This study concerns the ribosomal silencing factor RsfS from a Clostridiales bacterium and a nanobody meant to bind it. Residues are numbered sequentially along each chain shown.

Target sequence: MEKQLLIQKITSILLDKKCKNVLSIDVSEKTDVTEAYVVCSARNPSAAKAAYEELCAKLEPEDVYTAGVDGLREGKWIVMDYGKVIVHIFHTSMRDLYQFEKLWSDEDGKNVTRYEDEE

Starting nanobody: QVQLQESGGGLVQAGGSLRLSCAKSGRPRILYEVGWFRQAPGKEREFVAAIIGFFGTTNYADSVKGRFTILRDKGMNTAYLQMNSLEPEDTAVYYCAAKGISQIDSDEFSFWGQGTQVTVSS

A model of the two together, with the target as the first chain:
Amino acid sequence: MEKQLLIQKITSILLDKKCKNVLSIDVSEKTDVTEAYVVCSARNPSAAKAAYEELCAKLEPEDVYTAGVDGLREGKWIVMDYGKVIVHIFHTSMRDLYQFEKLWSDEDGKNVTRYEDEE
Amino acid sequence: QVQLQESGGGLVQAGGSLRLSCAKSGRPRILYEVGWFRQAPGKEREFVAAIIGFFGTTNYADSVKGRFTILRDKGMNTAYLQMNSLEPEDTAVYYCAAKGISQIDSDEFSFWGQGTQVTVSS
């Protein structure tokens, strides 16, 4: 699946699951680890795990599978490795979401796309 | 599984400098903490330095403060230990170690390299 389409599908699914502060960051010129991050906040560990499950449920029928998952047991910071895109689902108690984007954003922020929260 | 590979060890004269590298491969690709430990012959392994979290907070053992600097590349794939003003007492095998996100609350590092020898002659 093409990177931009994958980002659109991931961000749409996260918004539908009522994740907050959804954004994507193009890191292709900043690291060799991946091409993009998608970042969001979930209100509690159960909500973070539910977002993880929904991503699996919606993407697996399209033959999109995570290459690896970390932090799932605790649900405080879940990382889903889709290769070209890595998803970070933070519990809101992990208060560094804004600082995460500062770490990877360009000075003018053009590599960051913010998605409007739903309701 | 994460694999850690140290390099940059060797023989150096007292007062000299050496830079160790720790290359990471495998999964998870995001590590929370990377540290350096060392073990001299007949001694227990001891903490040297660590770089922690996304912001790169650093910790150092008192014996190396001001002489050693831990660094990490932006991609978080490689950590370095810059060792300046080396003393014969710094002679040891140096080990790279790391924690993944699921180990954030643990005192123990889950991943270890095989070590690189540093020898400081007078």

Every structure and binding effect below is computed, so however plausible it looks, it remains a prediction and not a measurement.

## Round 1: R29I + I101R

Problem: The starting nanobody is the first working design. In CDR1, Arg29 becomes Ile, trading a positive charge for a greasy side chain. In CDR3, Ile101 becomes Arg, the reverse trade. What does the pair do to the complex?

Solution: Together the mutations are predicted to destabilize the complex, so the working design stays as it is. The model does not settle on a trustworthy arrangement of the two proteins before or after the change, so no contact can explain the result. Nor can the loss be assigned to either position, since both change at once.

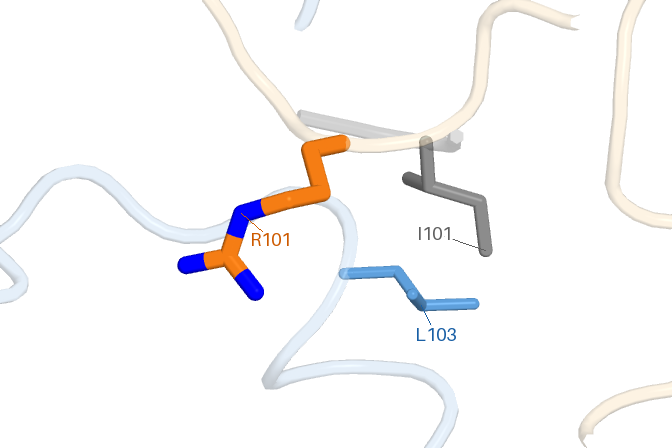
Close-up of I101R, with the old side chain in gray, the new one in orange and the target's Leu103 in blue; the old binder is laid onto the new pose. Each close-up shows one of several predicted models, with close polar atoms joined by dashes; some don't hold up in repeat predictions, and the text doesn't count them.

## Round 2: I30H

Problem: Ile30 of CDR1 is purely hydrophobic. His is a polar ring that can carry a charge. Does the working design gain or lose from I30H?

Solution: I30H is predicted to destabilize the complex, and Ile30 stays. The placement of the nanobody is still too uncertain to compare contacts. The added polarity may be what costs here, but that rests on general chemistry alone.

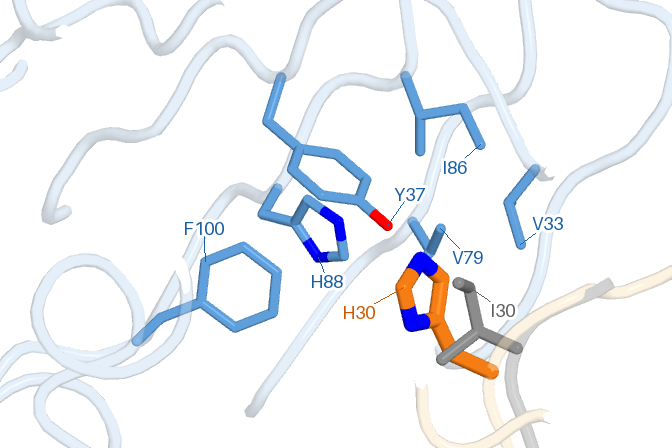
Close-up of I30H with the target's Val33, Tyr37, Val79, Ile86, His88 and Phe100.

## Round 3: R27Y + Y32R

Problem: Two CDR1 positions nearly swap chemistry: Arg27 becomes Tyr, and Tyr32 becomes Arg. The loop keeps one aromatic ring and one positive charge at these two positions, but in exchanged places. Does the order matter?

Solution: It appears to, because the swap is predicted to destabilize the complex and is not carried forward. One inference is that charge and aromaticity are each needed at a particular place and not merely somewhere in the loop. Without a reliable pose, the contacts cannot confirm this, and the two mutations cannot be separated.

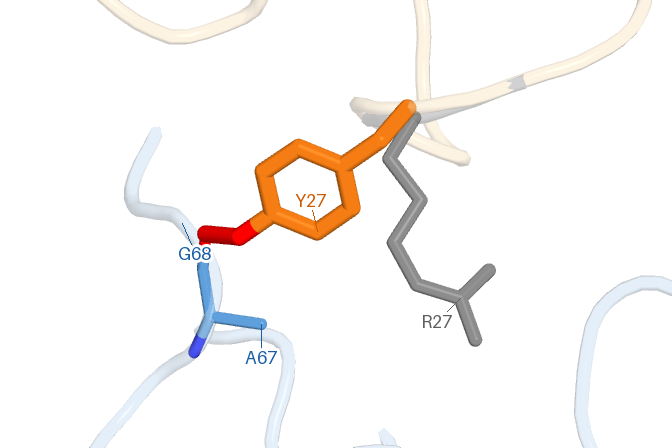
Close-up of R27Y with the target's Ala67 and Gly68, the old binder laid onto the new pose.

## Round 4: S102N

Problem: Ser102 in CDR3 is small and polar. Asn is also polar, but larger. Is this conservative mutation neutral?

Solution: No: S102N is predicted to destabilize the complex, and the working design keeps Ser102. Since polarity is retained, the extra size is a possible cause. The modelled interface is not yet dependable enough to show which contacts change.

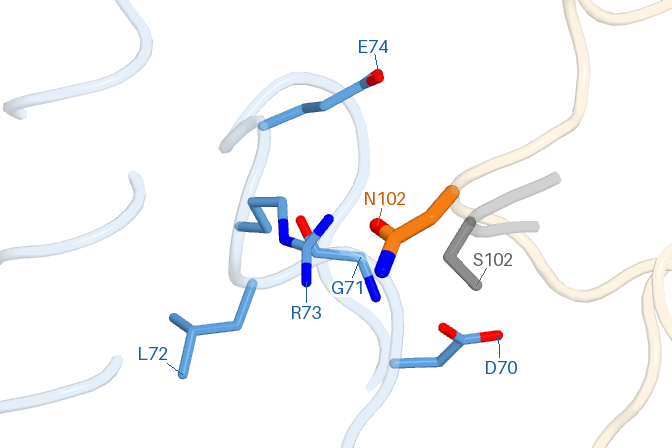
Close-up of S102N with the target's Asp70, Gly71, Leu72, Arg73 and Glu74.

## Round 5: R29Y + S102D

Problem: Arg29 in CDR1 becomes Tyr, losing its positive charge, while Ser102 in CDR3 becomes Asp, gaining a negative one. How does this shift in charge affect the working design?

Solution: The pair is predicted to destabilize the complex and is dropped. The target has acidic residues of its own, so a more negative binder may suit it poorly. That is only an inference: the model offers no firm contacts for either version, and the two changes are not tested apart.

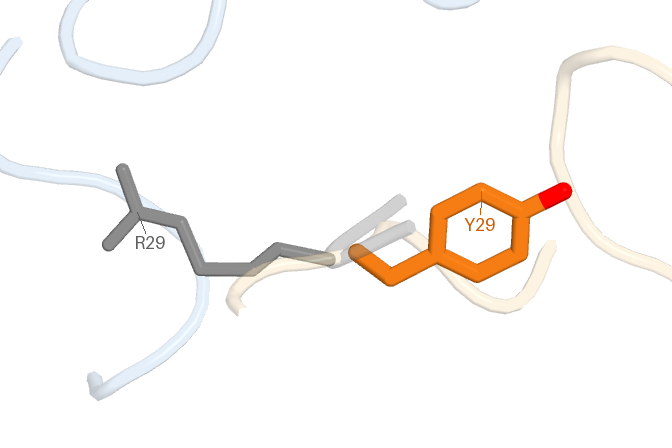
Close-up of R29Y, the old binder laid onto the new pose; no target residue is close enough to be drawn.

## Round 6: I30S + I101P

Problem: Both mutations remove an Ile. In CDR1, Ile30 becomes the small, polar Ser. In CDR3, Ile101 becomes Pro, which stiffens the backbone. What follows?

Solution: This combination, too, is predicted to destabilize the complex, and both Ile residues remain. Loss of hydrophobic surface at position 30 is a possible contributor, though Pro101 may be just as responsible. Again, no well-defined interface exists to decide between them.

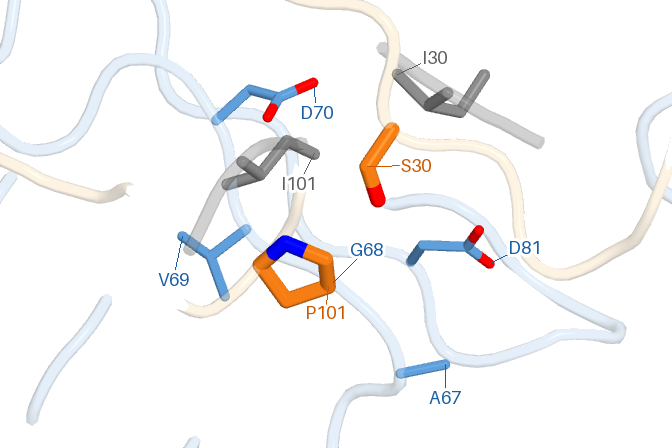
Close-up of I30S and I101P with the target's Ala67, Gly68, Val69, Asp70 and Asp81, the old binder laid onto the new pose.

## Round 7: R29M

Problem: Here Arg29 of CDR1 changes alone. Met is long and flexible, like Arg, but uncharged. Can length stand in for charge?

Solution: Apparently not, as R29M is predicted to destabilize the complex and Arg29 is kept. With no other mutation present, the effect belongs to this position, and the missing positive charge is the likeliest reason. The contacts behind it cannot yet be read from the model.

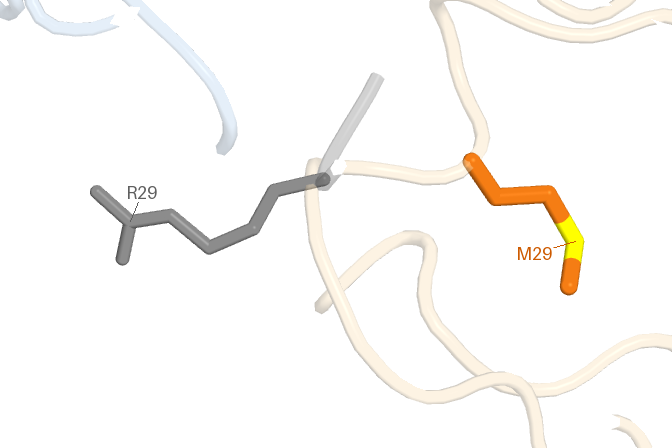
Close-up of R29M, the old binder laid onto the new pose; no target residue is close enough to be drawn.

## Round 8: F55L

Problem: Phe55 sits in CDR2 beside another Phe, at position 54. F55L keeps the side chain hydrophobic but makes it smaller and removes the ring. Is the aromatic ring worth keeping?

Solution: F55L is predicted to stabilize the complex, and Leu55 enters the working design. Yet Leu55 itself holds no lasting contact with the target, and Phe55 had no reliable pose for comparison. The contacts therefore do not explain the gain.

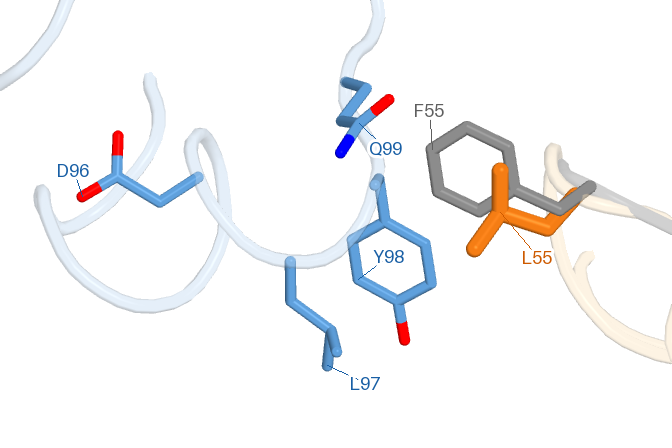
Close-up of F55L with the target's Asp96, Leu97, Tyr98 and Gln99.

## Round 9: I30V + L55N

Problem: The working design now carries Leu55. Ile30 in CDR1 is trimmed slightly to Val, and Leu55 in CDR2 becomes the polar Asn. Do a small trim and a change of polarity help or hurt?

Solution: The two mutations together are predicted to stabilize the complex, and both are carried forward. Ile30 rests on the target's His88 alone, whereas Val30 reaches Val79, Ile86 and His88. Position 55 has no steady contact in either form. Elsewhere, the binder's Lys74 gains packing on Leu103 and Trp104, while Met76 loses Trp104. The compact Val may fit the hydrophobic patch better, but the gain belongs to the pair.

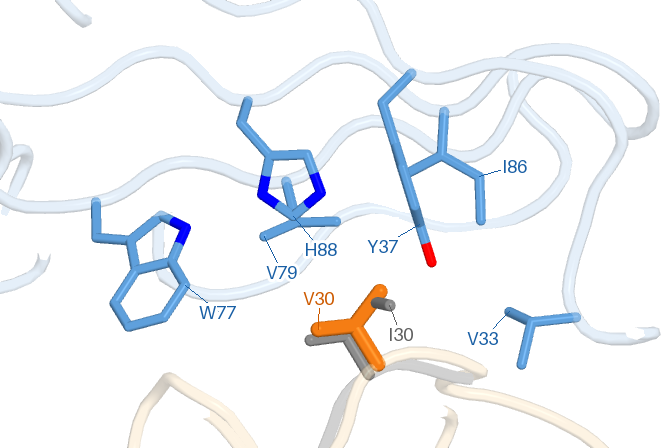
Close-up of I30V with the target's Val33, Tyr37, Trp77, Val79, Ile86 and His88.

## Round 10: Y32V + F54P

Problem: Two aromatic residues leave the working design, which now holds Val30 and Asn55. Tyr32 in CDR1 becomes Val, and Phe54 in CDR2 becomes Pro. How much do the rings matter?

Solution: The double mutation is predicted to destabilize the complex strongly, and it is rejected. Tyr32 packs against the target's Trp77 and Tyr98; Val32 keeps only Trp77. Pro54 actually touches more than Phe54 did, resting on Tyr98 and Leu103 where Phe54 only grazed Leu103. But the whole pose moves: Arg27 leaves Ala67, and Arg29 gives up Val33 while forming a salt bridge with Asp70. Losing two aromatic rings may be the root of it, though this pair cannot say which counts more.

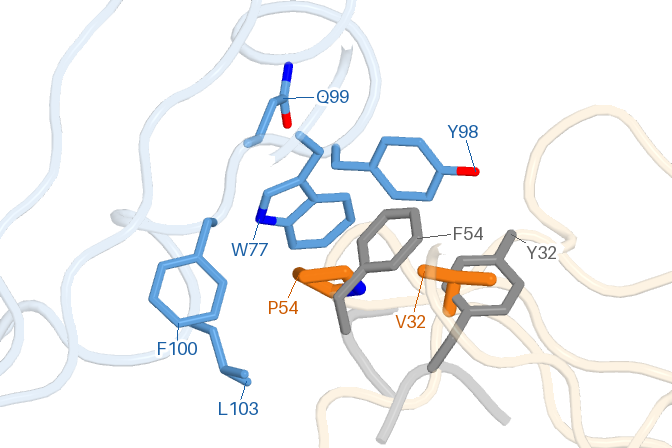
Close-up of F54P and Y32V with the target's Trp77, Tyr98, Gln99, Phe100 and Leu103.

## Round 11: Y32V

Problem: Now Y32V is made alone in the same working design, with Phe54 left in place. What is the effect of this mutation by itself?

Solution: Y32V alone is predicted to destabilize the complex, less severely than the previous pair, so Tyr32 stays. Val32 still packs on Trp77 but loses Tyr98. Its neighbor Arg29 also loses its packing on Val33, its salt bridge with Asp81 and its hydrogen bond to the backbone of Gly83. New packing by Pro28 and Val30 does not make up for this. The lost charge pairing is a likely part of the cost.

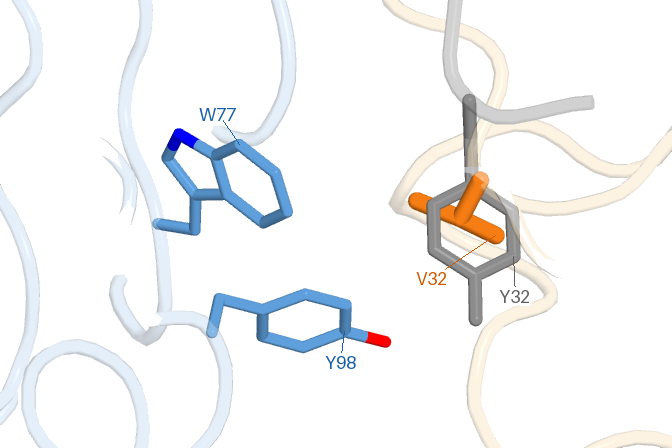
Close-up of Y32V with the target's Trp77 and Tyr98.

## Round 12: V30F

Problem: Val30 in CDR1 is small and hydrophobic. Phe is also hydrophobic, but much bulkier and aromatic. Does the working design benefit from more surface at this spot?

Solution: V30F is predicted to destabilize the complex strongly, and Val30 remains. Phe30 is not short of partners: it packs on Trp77, Val79, His88 and Phe100, where Val30 packs on Val79, Ile86 and His88. The number of neighbors therefore does not explain the loss. Bulk is the probable problem, with the larger ring fitting this patch less comfortably.

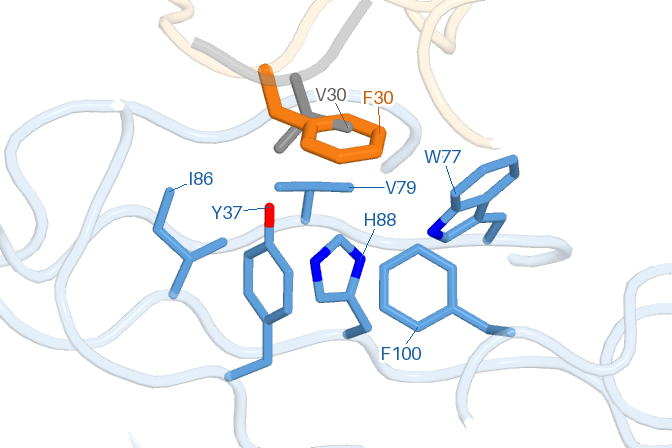
Close-up of V30F with the target's Tyr37, Trp77, Val79, Ile86, His88 and Phe100.

## Round 13: G53L + I101T

Problem: In CDR2, Gly53 gains a hydrophobic side chain as Leu. In CDR3, the hydrophobic Ile101 becomes Thr, which is smaller and polar. What happens to the working design?

Solution: The pair is predicted to stabilize the complex, and both mutations are carried forward. At position 101, the backbone hydrogen bond to the target's Asp70 survives, and Thr101 adds a side-chain hydrogen bond to the backbone of Trp77 while packing on Trp77 and Val79. Leu53, by contrast, finds no steady contact. Nearby, Phe54 gains Trp104 and Asn55 gains Tyr98, while Lys74 lets go of Leu103 and Trp104. Thr101's polar group plausibly helps, but the mutations are not separated.

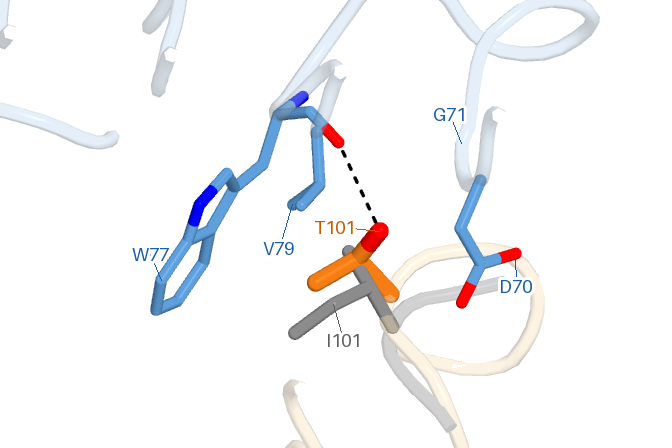
Close-up of I101T with the target's Asp70, Gly71, Trp77 and Val79.

## Round 14: F54L + T101Y

Problem: The working design now has Leu53 and Thr101. Phe54 in CDR2 loses its ring as Leu, and Thr101 in CDR3 gains one as Tyr. Is the exchange worthwhile?

Solution: It is predicted to destabilize the complex strongly, and neither mutation is kept. Phe54 packs on Trp77, Phe100, Leu103 and Trp104; Leu54 retains only the first two. Tyr101 keeps the backbone hydrogen bond to Asp70 but loses the side-chain one to the backbone of Trp77. Contacts from Arg27, Pro28 and Val30 also thin out. The smaller, ringless Leu54 probably covers the target's aromatic patch less well, but Tyr101 may share the blame.

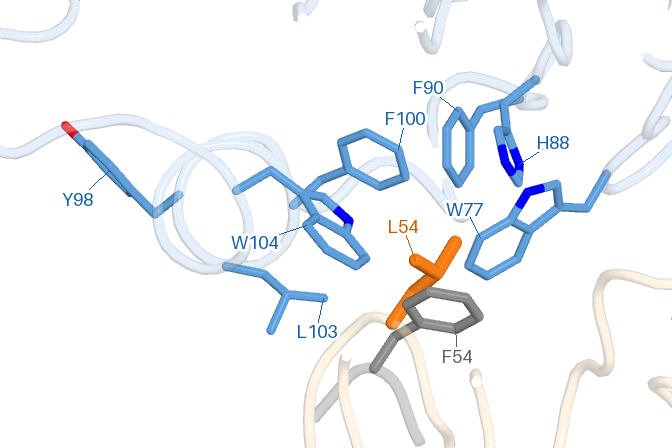
Close-up of F54L with the target's Trp77, His88, Phe90, Tyr98, Phe100, Leu103 and Trp104.

## Round 15: G100A

Problem: Gly100 in CDR3 has no side chain. Ala adds a single methyl group, the smallest step up. Can the working design absorb it?

Solution: G100A is predicted to destabilize the complex, so Gly100 stays. Both residues only brush against Asp70. Thr101 even gains a hydrogen bond to Asp70, but Pro28 loses its packing there and Phe54 loses Trp104. The added methyl may crowd the loop slightly; the contacts give no fuller explanation.

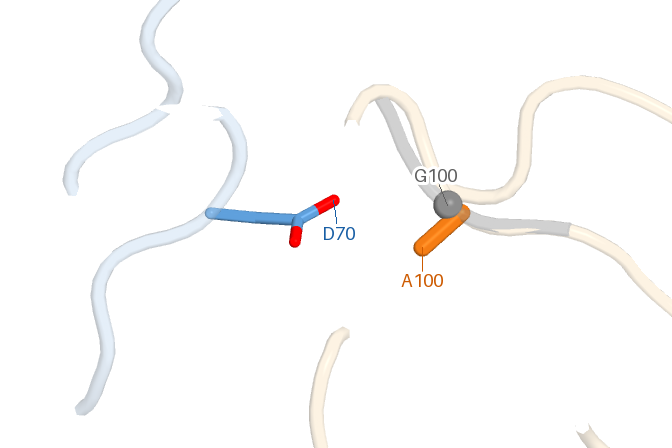
Close-up of G100A with the target's Asp70.

## Round 16: Y32Q + N55V

Problem: Tyr32 in CDR1 becomes Gln, polar but not aromatic, and Asn55 in CDR2 becomes the hydrophobic Val. Where does this leave the working design?

Solution: The pair is predicted to leave the stability of the complex about unchanged, so the working design is retained. Gln32 keeps its packing on Trp77 but loses Tyr32's hydrogen bond to Tyr98. Val55 packs on Leu97 as well as Tyr98, where Asn55 had only Tyr98. Phe54 shifts from Trp104 to Tyr98, and Asp105 packs on Lys76. Gains and losses may simply offset each other.

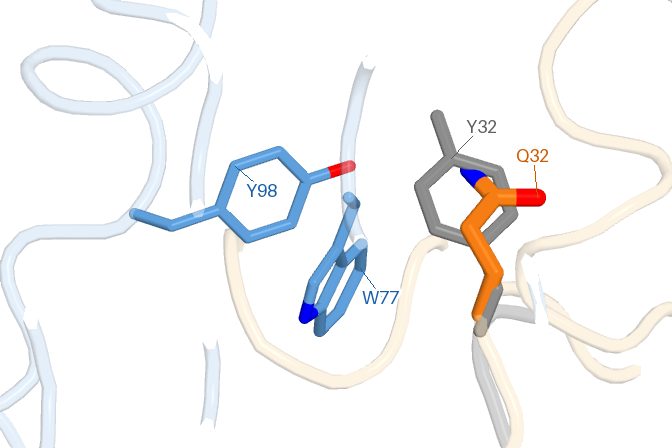
Close-up of Y32Q with the target's Trp77 and Tyr98.

## The final design

The best design overall is the one from round 13, carrying I30V, G53L, F55N and I101T relative to the start. It is predicted to stabilize the complex by a large margin over the starting nanobody, with a confidently modelled interface.

Final nanobody: QVQLQESGGGLVQAGGSLRLSCAKSGRPRVLYEVGWFRQAPGKEREFVAAIILFNGTTNYADSVKGRFTILRDKGMNTAYLQMNSLEPEDTAVYYCAAKGTSQIDSDEFSFWGQGTQVTVSS

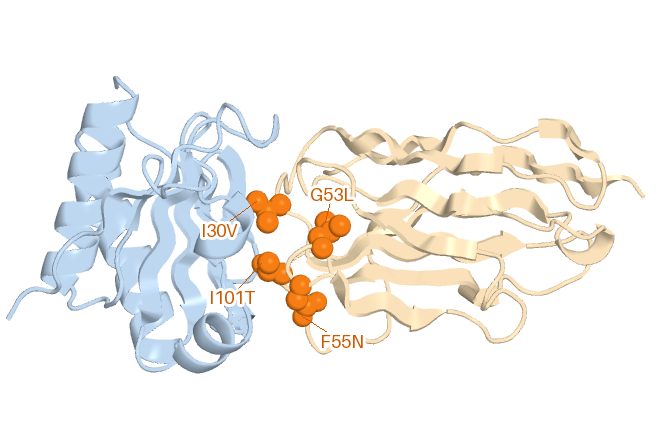
The whole final complex, with the target in pale blue, the binder in pale orange and the side chains that differ from the start as orange spheres.

## What this target wants from a binder

The predictions favor a positive charge at position 29, where Arg forms a salt bridge with the target's Asp81 and hydrogen bonds to the backbone of Val33 and Gly83. Met fails there alone, and Ile and Tyr fail in pairs. Arg27 also pairs with Asp81, though it was tested only alongside a change at Tyr32.

Position 30 favors a compact hydrophobic residue. Val rests on Val79, Ile86 and His88, while bulky Phe and polar His are both predicted to do worse. At position 32, Tyr is preferred to Val; Gln may be tolerated, but was seen only with N55V. Phe54 covers Trp77, Phe100, Leu103 and Trp104, and an aromatic ring seems best there, although Pro and Leu were each tried only in combination.

In CDR3, the predictions favor leaving Gly100 bare and keeping Ser102 small: Ser102 hydrogen-bonds to Asp70 through both backbone and side chain, and Asn is predicted to be worse. Thr101 looks favorable for its bond to the backbone of Trp77, but it arrived with Leu53. Asp105 pairs with Lys76, and Ile104 packs on Trp77 and Met94; neither was varied.

What to avoid, then, is removing charge at position 29, adding bulk or polarity at position 30, and enlarging residues 100 or 102. Positions 53 and 55 teach less: their mutations accompany predicted gains, but direct contacts there are few or absent.